User: The site on this target includes a tryptophan sitting in a loop. What surrounds it, and what is the binder?

Advisor: The target is the UPF0235 protein ENF58_00035 from Candidatus Altarchaeota, possibly just one domain of it. Near that tryptophan, helices present a mix of charged and hydrophobic side chains. The binder is a nanobody, numbered sequentially along its chain. All structures and outcomes here are computed predictions, with no laboratory measurement behind them.

User: These are the starting sequences.

Target: MLECIREGKKGVLVDIRVIPNSKKEGLGYDKFGKRLKLRISSPATDGRANKQLIRIFSDLFGNCEIILGKFSRKKTILVRNWDIEHISRILGDRLDLGDDLDDIY

Nanobody: QVQLVESGGGLVQPRGSLRLSCAASGFTFGSYWMSWYRQAPGKEREMVSTISDNGDLTNYSDSVKGRFTISRDNAKNTVYLHMNSLKPEDTAVYYCNAGFVRPTPWGQGTQVTVSS

A model of the two together, with the target as the first chain:
């Protein structure tokens, strides 16, 4: 189970490092920081990176919210409607598929 | 070229049933989790259901849980949505997709209309 995914009282918590202004959007894992590394095209200003982050995770898991790090590249999101094993499995599988998704674009 | 082709929609009476299909090509279908989404006029796209790559894990939005069943046939590169007990609120265009950070190219979708 990825170390960035942990049980919380209100749902599952996912720790993320956001890389804004990226030419190539994608998902990685920062083993040093123990965070999902999320490369997004949005700038880090005026909440645009936060909006894109929430849209990405909500499209997959349903309603999500940022509970820590609103003004930081190191953020934590709360995911409801899924248990920790399901979230760990889908995120792990998506990390393993990175090159295949790049071929789509 | 990735392609997703949804089919099986139609006009149905309330409490009726439909089976949607999504035929996938251009990628290794069996390696991907697949999801169904829907979009009603004037509303944002919403997740309906998700199924794991080998089909052993599924999840549903609260609005469809107990009424809809997602399944897949990896030999046919196809994901299905079996819809029972349909309500007028289920009226929408239905789409499948395999993407996460970047969605796969969207298909045209398939229209489901539940008469009131």
């Amino acid at each position: 189970m990825l170390e960035c995914i942990r049980e919380g009282k209100k749902g599952v918590l996912v720790d993320i490092r956001v890389i804004p202004n990226s030419k190539k959007e994608g998902l990685g894992y920062d083993k040093f920081g123990k965070r999902l590394k999320l490369r997004i095209s949005s700038p880090a200003t005026d909440g645009r990176a936060n909006k894109q982050l929430i849209r990405i995770f909500s499209d997959l898991f349903g309603n999500c919210e940022i509970i820590l790090g609103k003004f930081s590249r190191k953020k934590t999101i709360l995911v409801r409607n899924w248990d920790i094993e399901h979230i760990s499995r889908i995120l792990g599988d998506r990390l393993d598929l990175g090159d295949d998704l790049d071929d789509i674009y | 070229q990735v392609q997703l082709v949804e089919s099986g929609g139609g006009l149905v009476q309330p409490r009726g049933s439909l089976r949607l299909s999504c035929a996938a090509s251009g990628f290794t279908f069996g390696s991907y989790w697949m999801s169904w989404y829907r979009q009603a006029p004037g509303k944002e796209r919403e997740m309906v259901s998700t199924i794991s790559d080998n089909g052993d894990l599924t999840n549903y939005s609260d609005s469809v849980k107990g009424r809809f069943t997602i399944s897949r046939d990896n030999a046919k590169n196809t994901v299905y949505l079996h819809m029972n007990s349909l309500k007028p609120e289920d009226t929408a265009v239905y789409y499948c997709n395999a993407g996460f950070v970047r969605p796969t190219p969207w298909g045209q979708g398939t229209q489901v209309t539940v008469s009131s």

Each trial alters the template, meaning the best design so far. Take S31A+Y32R+L57P. In CDR1, S31 grazes target L97 and Y32 rests on L97 and L101, while L57 in CDR2 lies against target H86 and R89. What happens?

Advisor: The trio is predicted to destabilize the complex severely, and no reliable pose emerges. Arginine puts a charge beside leucines and proline constrains the backbone, but their effects cannot be separated.

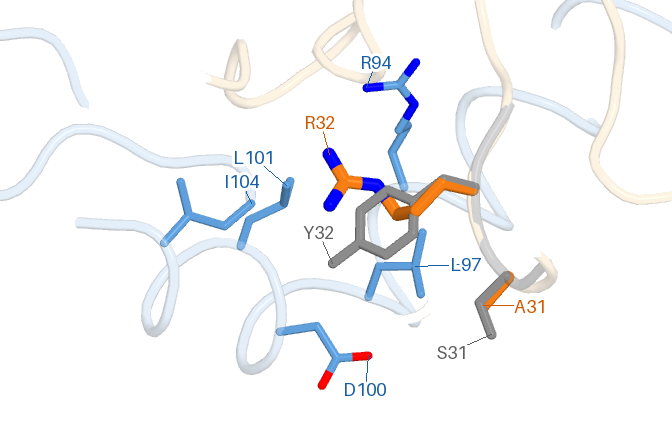
Y32R and S31A near target L97 and L101, with old side chains gray, new ones orange and target residues blue. These views use one predicted model apiece and draw its polar contacts as dashes; only those that persist from model to model count as bonds in the text.

User: And N54Y+L57T+A98D? Binder N54 brushes target R89, L57 touches H86 and R89, and the backbone of A98 in CDR3 hydrogen-bonds to target R94.

Advisor: This variant is predicted to bind far worse, with no dependable placement. Threonine offers less hydrophobic surface and aspartate may disturb the base of CDR3, though neither is tested alone.

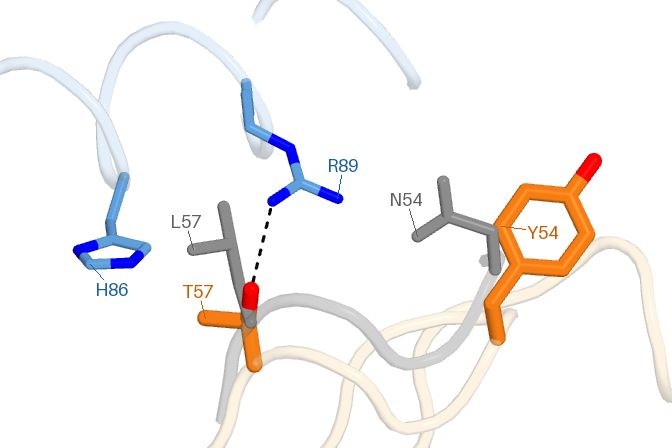
L57T and N54Y beside target H86 and R89.

User: What about W33Y+V101I? W33 in CDR1 contacts target W82, R89 and I90 and hydrogen-bonds to D93. V101 in CDR3 meets target E25, G26, L27, L38 and I56.

Advisor: The pair is predicted to stabilize the complex and becomes the template. Y33 lies against target I90, D93 and R94, still hydrogen-bonding to D93, and I101 keeps valine's neighbors except L27. Framework M47 gains contact with target F61 and W82, while binder D53 loses its salt bridge to R89. A smaller ring may let the surfaces settle together, but the credit belongs to both changes jointly.

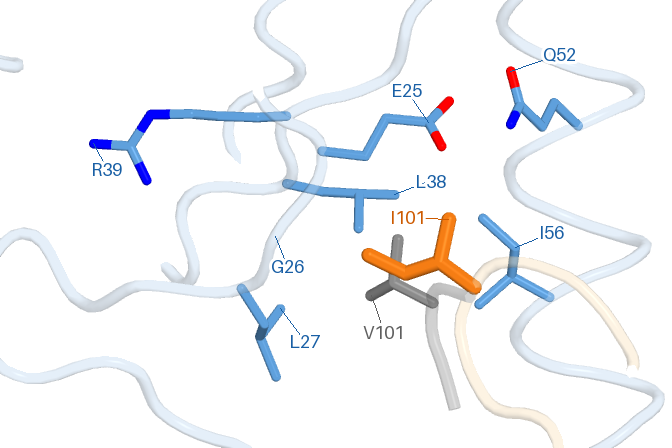
V101I among target E25, G26, L27, L38 and I56.

User: Next is F100R alone. This CDR3 phenylalanine nestles among target L27, I56, L60 and R94.

Advisor: It is predicted to be strongly deleterious, leaving the pose uncertain. The likely reason is that a largely hydrophobic patch, bordered by an arginine, is a poor place for a positive charge.

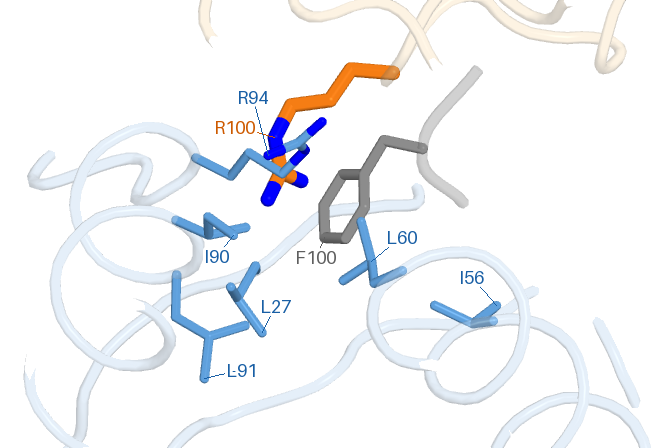
F100R near target L27, I56, L60 and R94.

User: How does Y33Q+T58D+N59D fare? Y33 touches target I90, D93 and R94. In CDR2, T58 skims target H86 and N59 leans on W82.

Advisor: Predicted binding is much worse, and the nanobody finds no convincing position. Losing the ring at 33 could matter, as could adding two negative charges to CDR2.

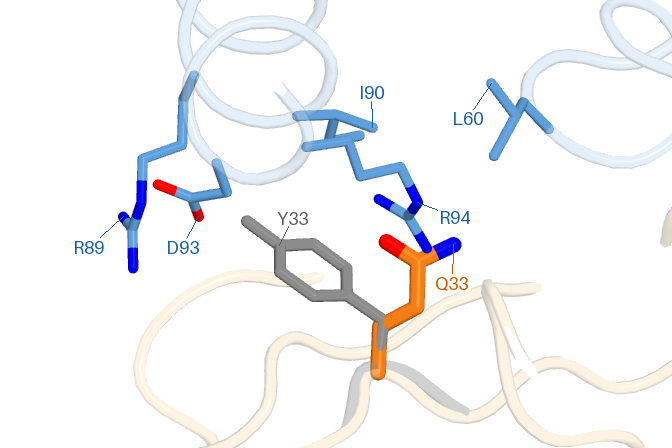
Y33Q near target I90, D93 and R94.

User: Consider L57Y+F100R, which replaces the leucine on target H86 and R89 and the phenylalanine on L27, I56, L60 and R94.

Advisor: Together they are predicted to destabilize the complex greatly, with no trustworthy pose. F100R does that by itself, so this says little about tyrosine at 57.

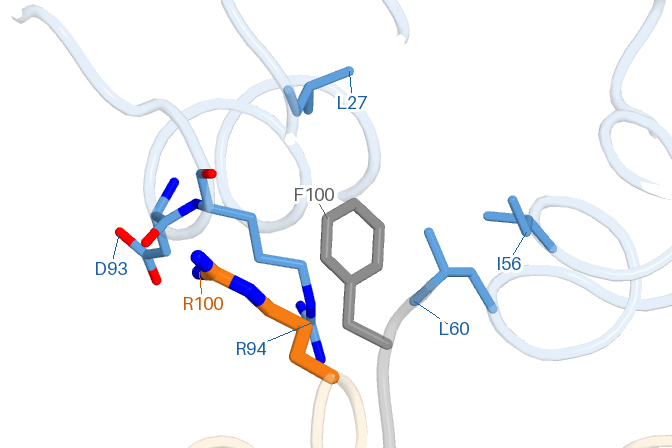
F100R with target L27, I56, L60 and R94.

User: Y33F+F100Y keeps both rings. Y33 hydrogen-bonds to target D93, and F100 sits among L27, I56 and L60. What is the outcome?

Advisor: The combination is predicted to bind far worse and has no settled pose. It removes a hydroxyl that has a partner and adds one among hydrophobic side chains. Either could be responsible.

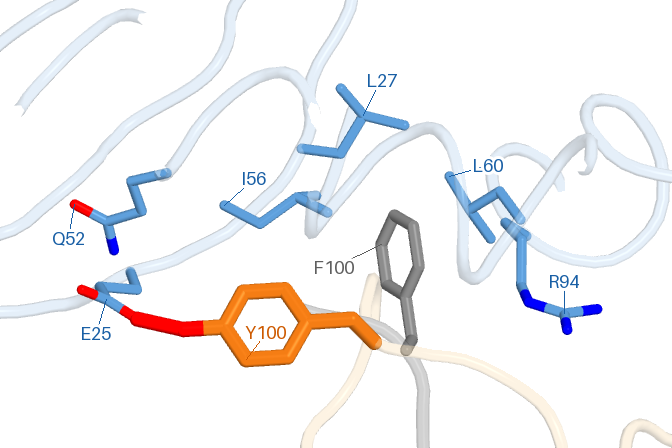
F100Y near target L27, I56, L60 and R94.

User: And F27V+S31K+F100R? Binder F27 and S31 in CDR1 have no persistent target contact, while F100 occupies its hydrophobic patch.

Advisor: The predicted effect is strongly deleterious, without a credible pose. F100R is enough to explain that, so the CDR1 changes cannot be judged.

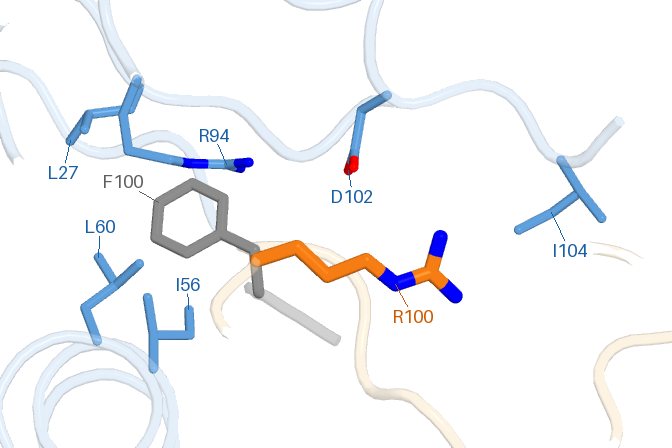
F100R beside target L27, I56, L60 and R94.

User: What of N54D+L57Y+F100Q? N54 just reaches target R89, L57 rests on H86 and R89, and F100 contacts L27, I56, L60 and R94.

Advisor: This set is predicted to destabilize the complex heavily, and its placement is unresolved. Glutamine is neutral but polar, so it plausibly suits the hydrophobic patch poorly, although the CDR2 changes may contribute.

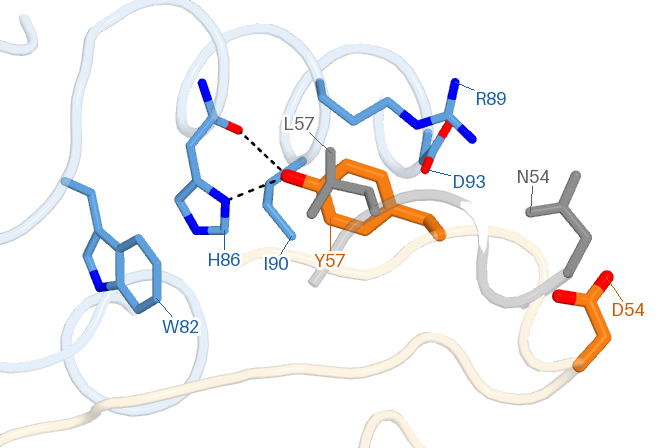
L57Y and N54D near target W82, H86 and R89.

User: R102Y is a single change in CDR3, where the arginine forms a salt bridge with target E25. What follows?

Advisor: It is predicted to bind much worse. Y102 lies against E25 but cannot pair with its charge. The pose shifts, and binder Y33 loses its hydrogen bond to target D93, although binder D53 regains its bridge to R89. The positive charge probably helps anchor CDR3.

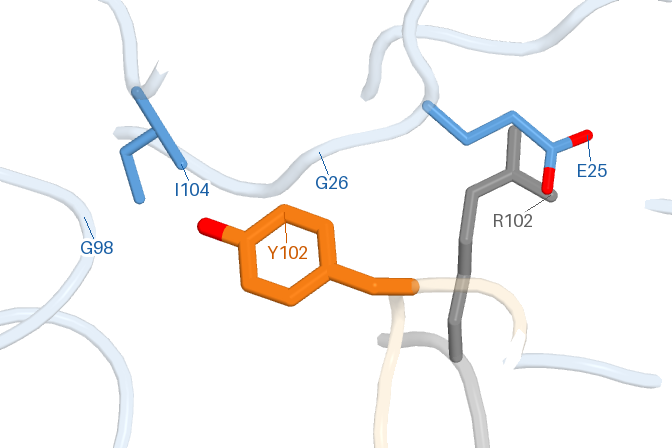
R102Y beside target E25 and G26.

User: Now G99L+F100Y. Binder G99 makes glancing contact with target R94, and F100 touches L27, I56, L60 and R94.

Advisor: The pair is predicted to be highly deleterious, with no clear docking position. Leucine may crowd the loop or restrict a backbone that needs glycine's freedom, and the added hydroxyl is also suspect.

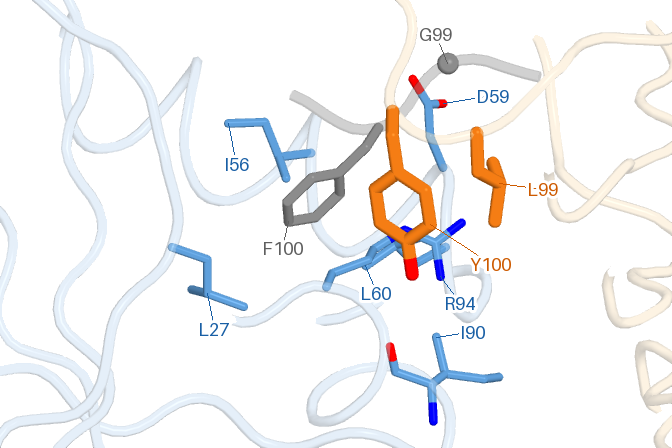
F100Y and G99L near target I56, L60, I90 and R94.

User: How about Y33T+D56M? Y33 contacts target I90, D93 and R94, and D56 in CDR2 has a salt bridge to target R89.

Advisor: A large destabilization is predicted, and no firm pose appears. Threonine lacks tyrosine's reach and methionine cannot form a salt bridge, so both sites may suffer.

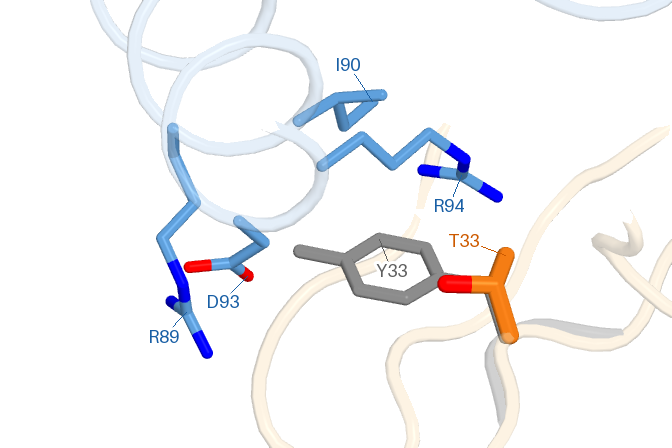
Y33T near target R89, I90, D93 and R94.

User: R102N puts a small polar side chain in place of the arginine paired with target E25. How does that do?

Advisor: It is predicted to bind far worse. N102 hydrogen-bonds to the backbone of E25, and binder F100 and I101 pick up target F57 and L27 respectively, yet these gains do not compensate. Tyrosine and asparagine both give up the charge pair, which suggests that merely touching E25 is insufficient.

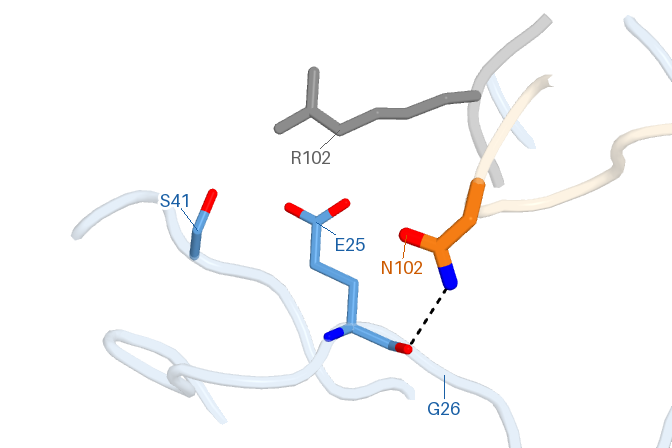
R102N near target E25, G26 and S41.

User: What about T28A+S31K+L57Y? Binder T28 and S31 have no lasting target contact, and L57 lies on target H86 and R89.

Advisor: These changes are predicted to be beneficial, and all three enter the template. Y57 lies against target W82, D83 and H86 and hydrogen-bonds to the backbone of D83. K31 grazes target D93, while A28 stays clear. The pose shifts, taking binder Y33 from D93 and R94 to H86 and R89. The contacts point toward Y57, though it is not isolated. Its earlier poor showings both came with a replacement of F100.

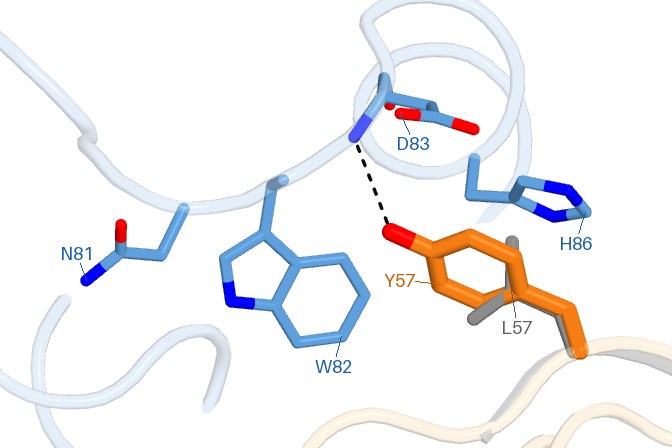
L57Y with target N81, W82, D83 and H86.

User: In this pose binder F100 only brushes target R94. What does F100I do?

Advisor: It is predicted to bind worse, though the drop is less drastic than the earlier ones. I100 contacts target L60 and I90, so the contacts do not explain the loss. Perhaps a branched side chain shapes CDR3 less well than a flat ring. The template keeps phenylalanine.

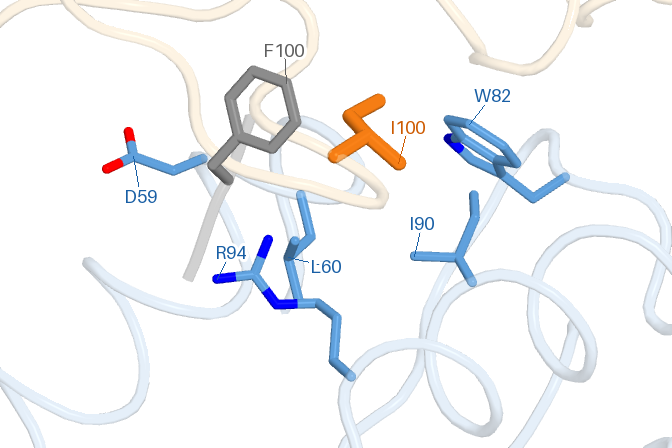
F100I near target L60, I90 and R94.

User: And Y57N? The tyrosine covers target W82, D83 and H86 and hydrogen-bonds to the backbone of D83.

Advisor: That change is predicted to destabilize the complex sharply, leaving no reliable pose. Asparagine can hydrogen-bond, but probably lacks the reach and broad surface to cover W82 and H86.

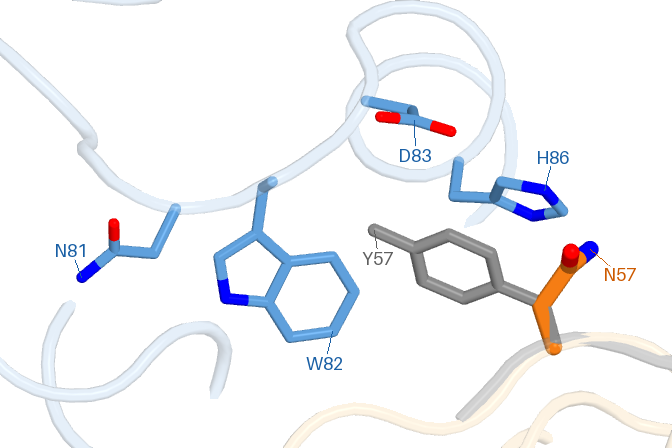
Y57N near target W82, D83 and H86.

User: What happens with Y33M? Y33 now hydrogen-bonds to target H86 and R89 and rests against both, as well as I90.

Advisor: It is predicted to be strongly deleterious, and the placement becomes uncertain. Methionine keeps hydrophobic bulk but has neither ring nor hydroxyl. This single change suggests that one or both matter, consistent with the combinations containing glutamine, phenylalanine or threonine here.

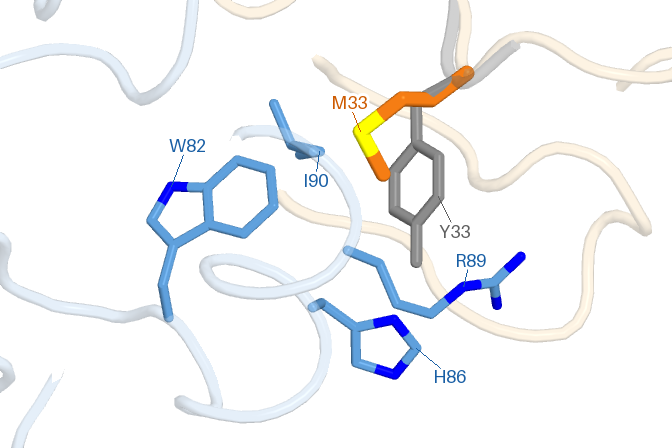
Y33M near target H86, R89 and I90.

User: How does Y57W compare? It replaces the tyrosine lying on target W82, D83 and H86.

Advisor: Tryptophan is predicted to bind better and joins the template. W57 contacts W82 and H86 and hydrogen-bonds to D83. Binder I101 gains contact with target I56, while binder N59 stops leaning on W82. The indole probably suits this spot by combining a broad aromatic face with a hydrogen-bond donor.

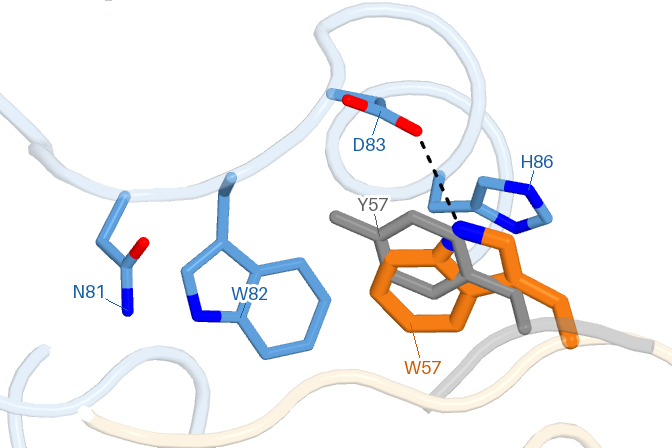
Y57W beside target N81, W82, D83 and H86.

User: Which design comes out best overall?

Advisor: The one carrying T28A+S31K+W33Y+L57W+V101I. It is predicted to bind far better than the starting nanobody, and its interface is modelled with confidence.

Final sequence: QVQLVESGGGLVQPRGSLRLSCAASGFAFGKYYMSWYRQAPGKEREMVSTISDNGDWTNYSDSVKGRFTISRDNAKNTVYLHMNSLKPEDTAVYYCNAGFIRPTPWGQGTQVTVSS

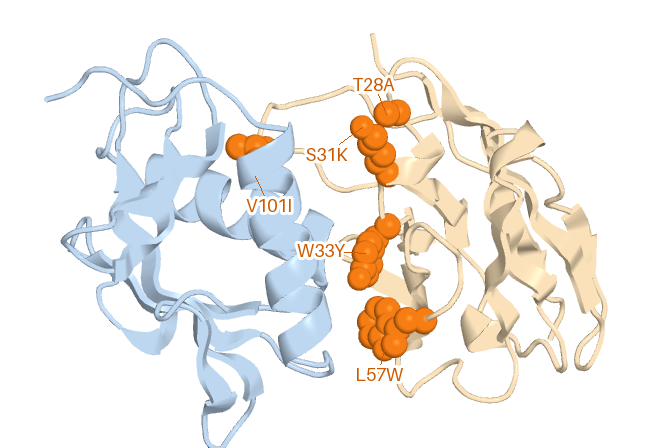
The final complex, with the target pale blue, the nanobody pale orange and side chains differing from the start as orange spheres.

User: So what does this target want from a binder?

Advisor: The predictions favor a large aromatic with a hydrogen-bond donor at binder position 57, facing target W82, D83 and H86, with tryptophan ahead of tyrosine and asparagine far behind. At 33 they favor tyrosine, which hydrogen-bonds to target H86 and lies against R89 and I90.

In CDR3 they favor phenylalanine at 100, although its main final contact is a backbone hydrogen bond to target R55. A hydrophobic residue at 101 fits against target G26, I56 and R94. Arginine is preferred at 102, where it pairs with target E25 in an earlier template and with D99 in the final design.

Supporting contacts, not tested individually, include binder Y37 and R45 with target D59, binder D53 with target R89, and the backbone of binder A98 and G99 with target R94.

The predictions argue against losing the ring at 33 or 57, removing the charge at 102, or replacing F100, especially with a charged or polar side chain.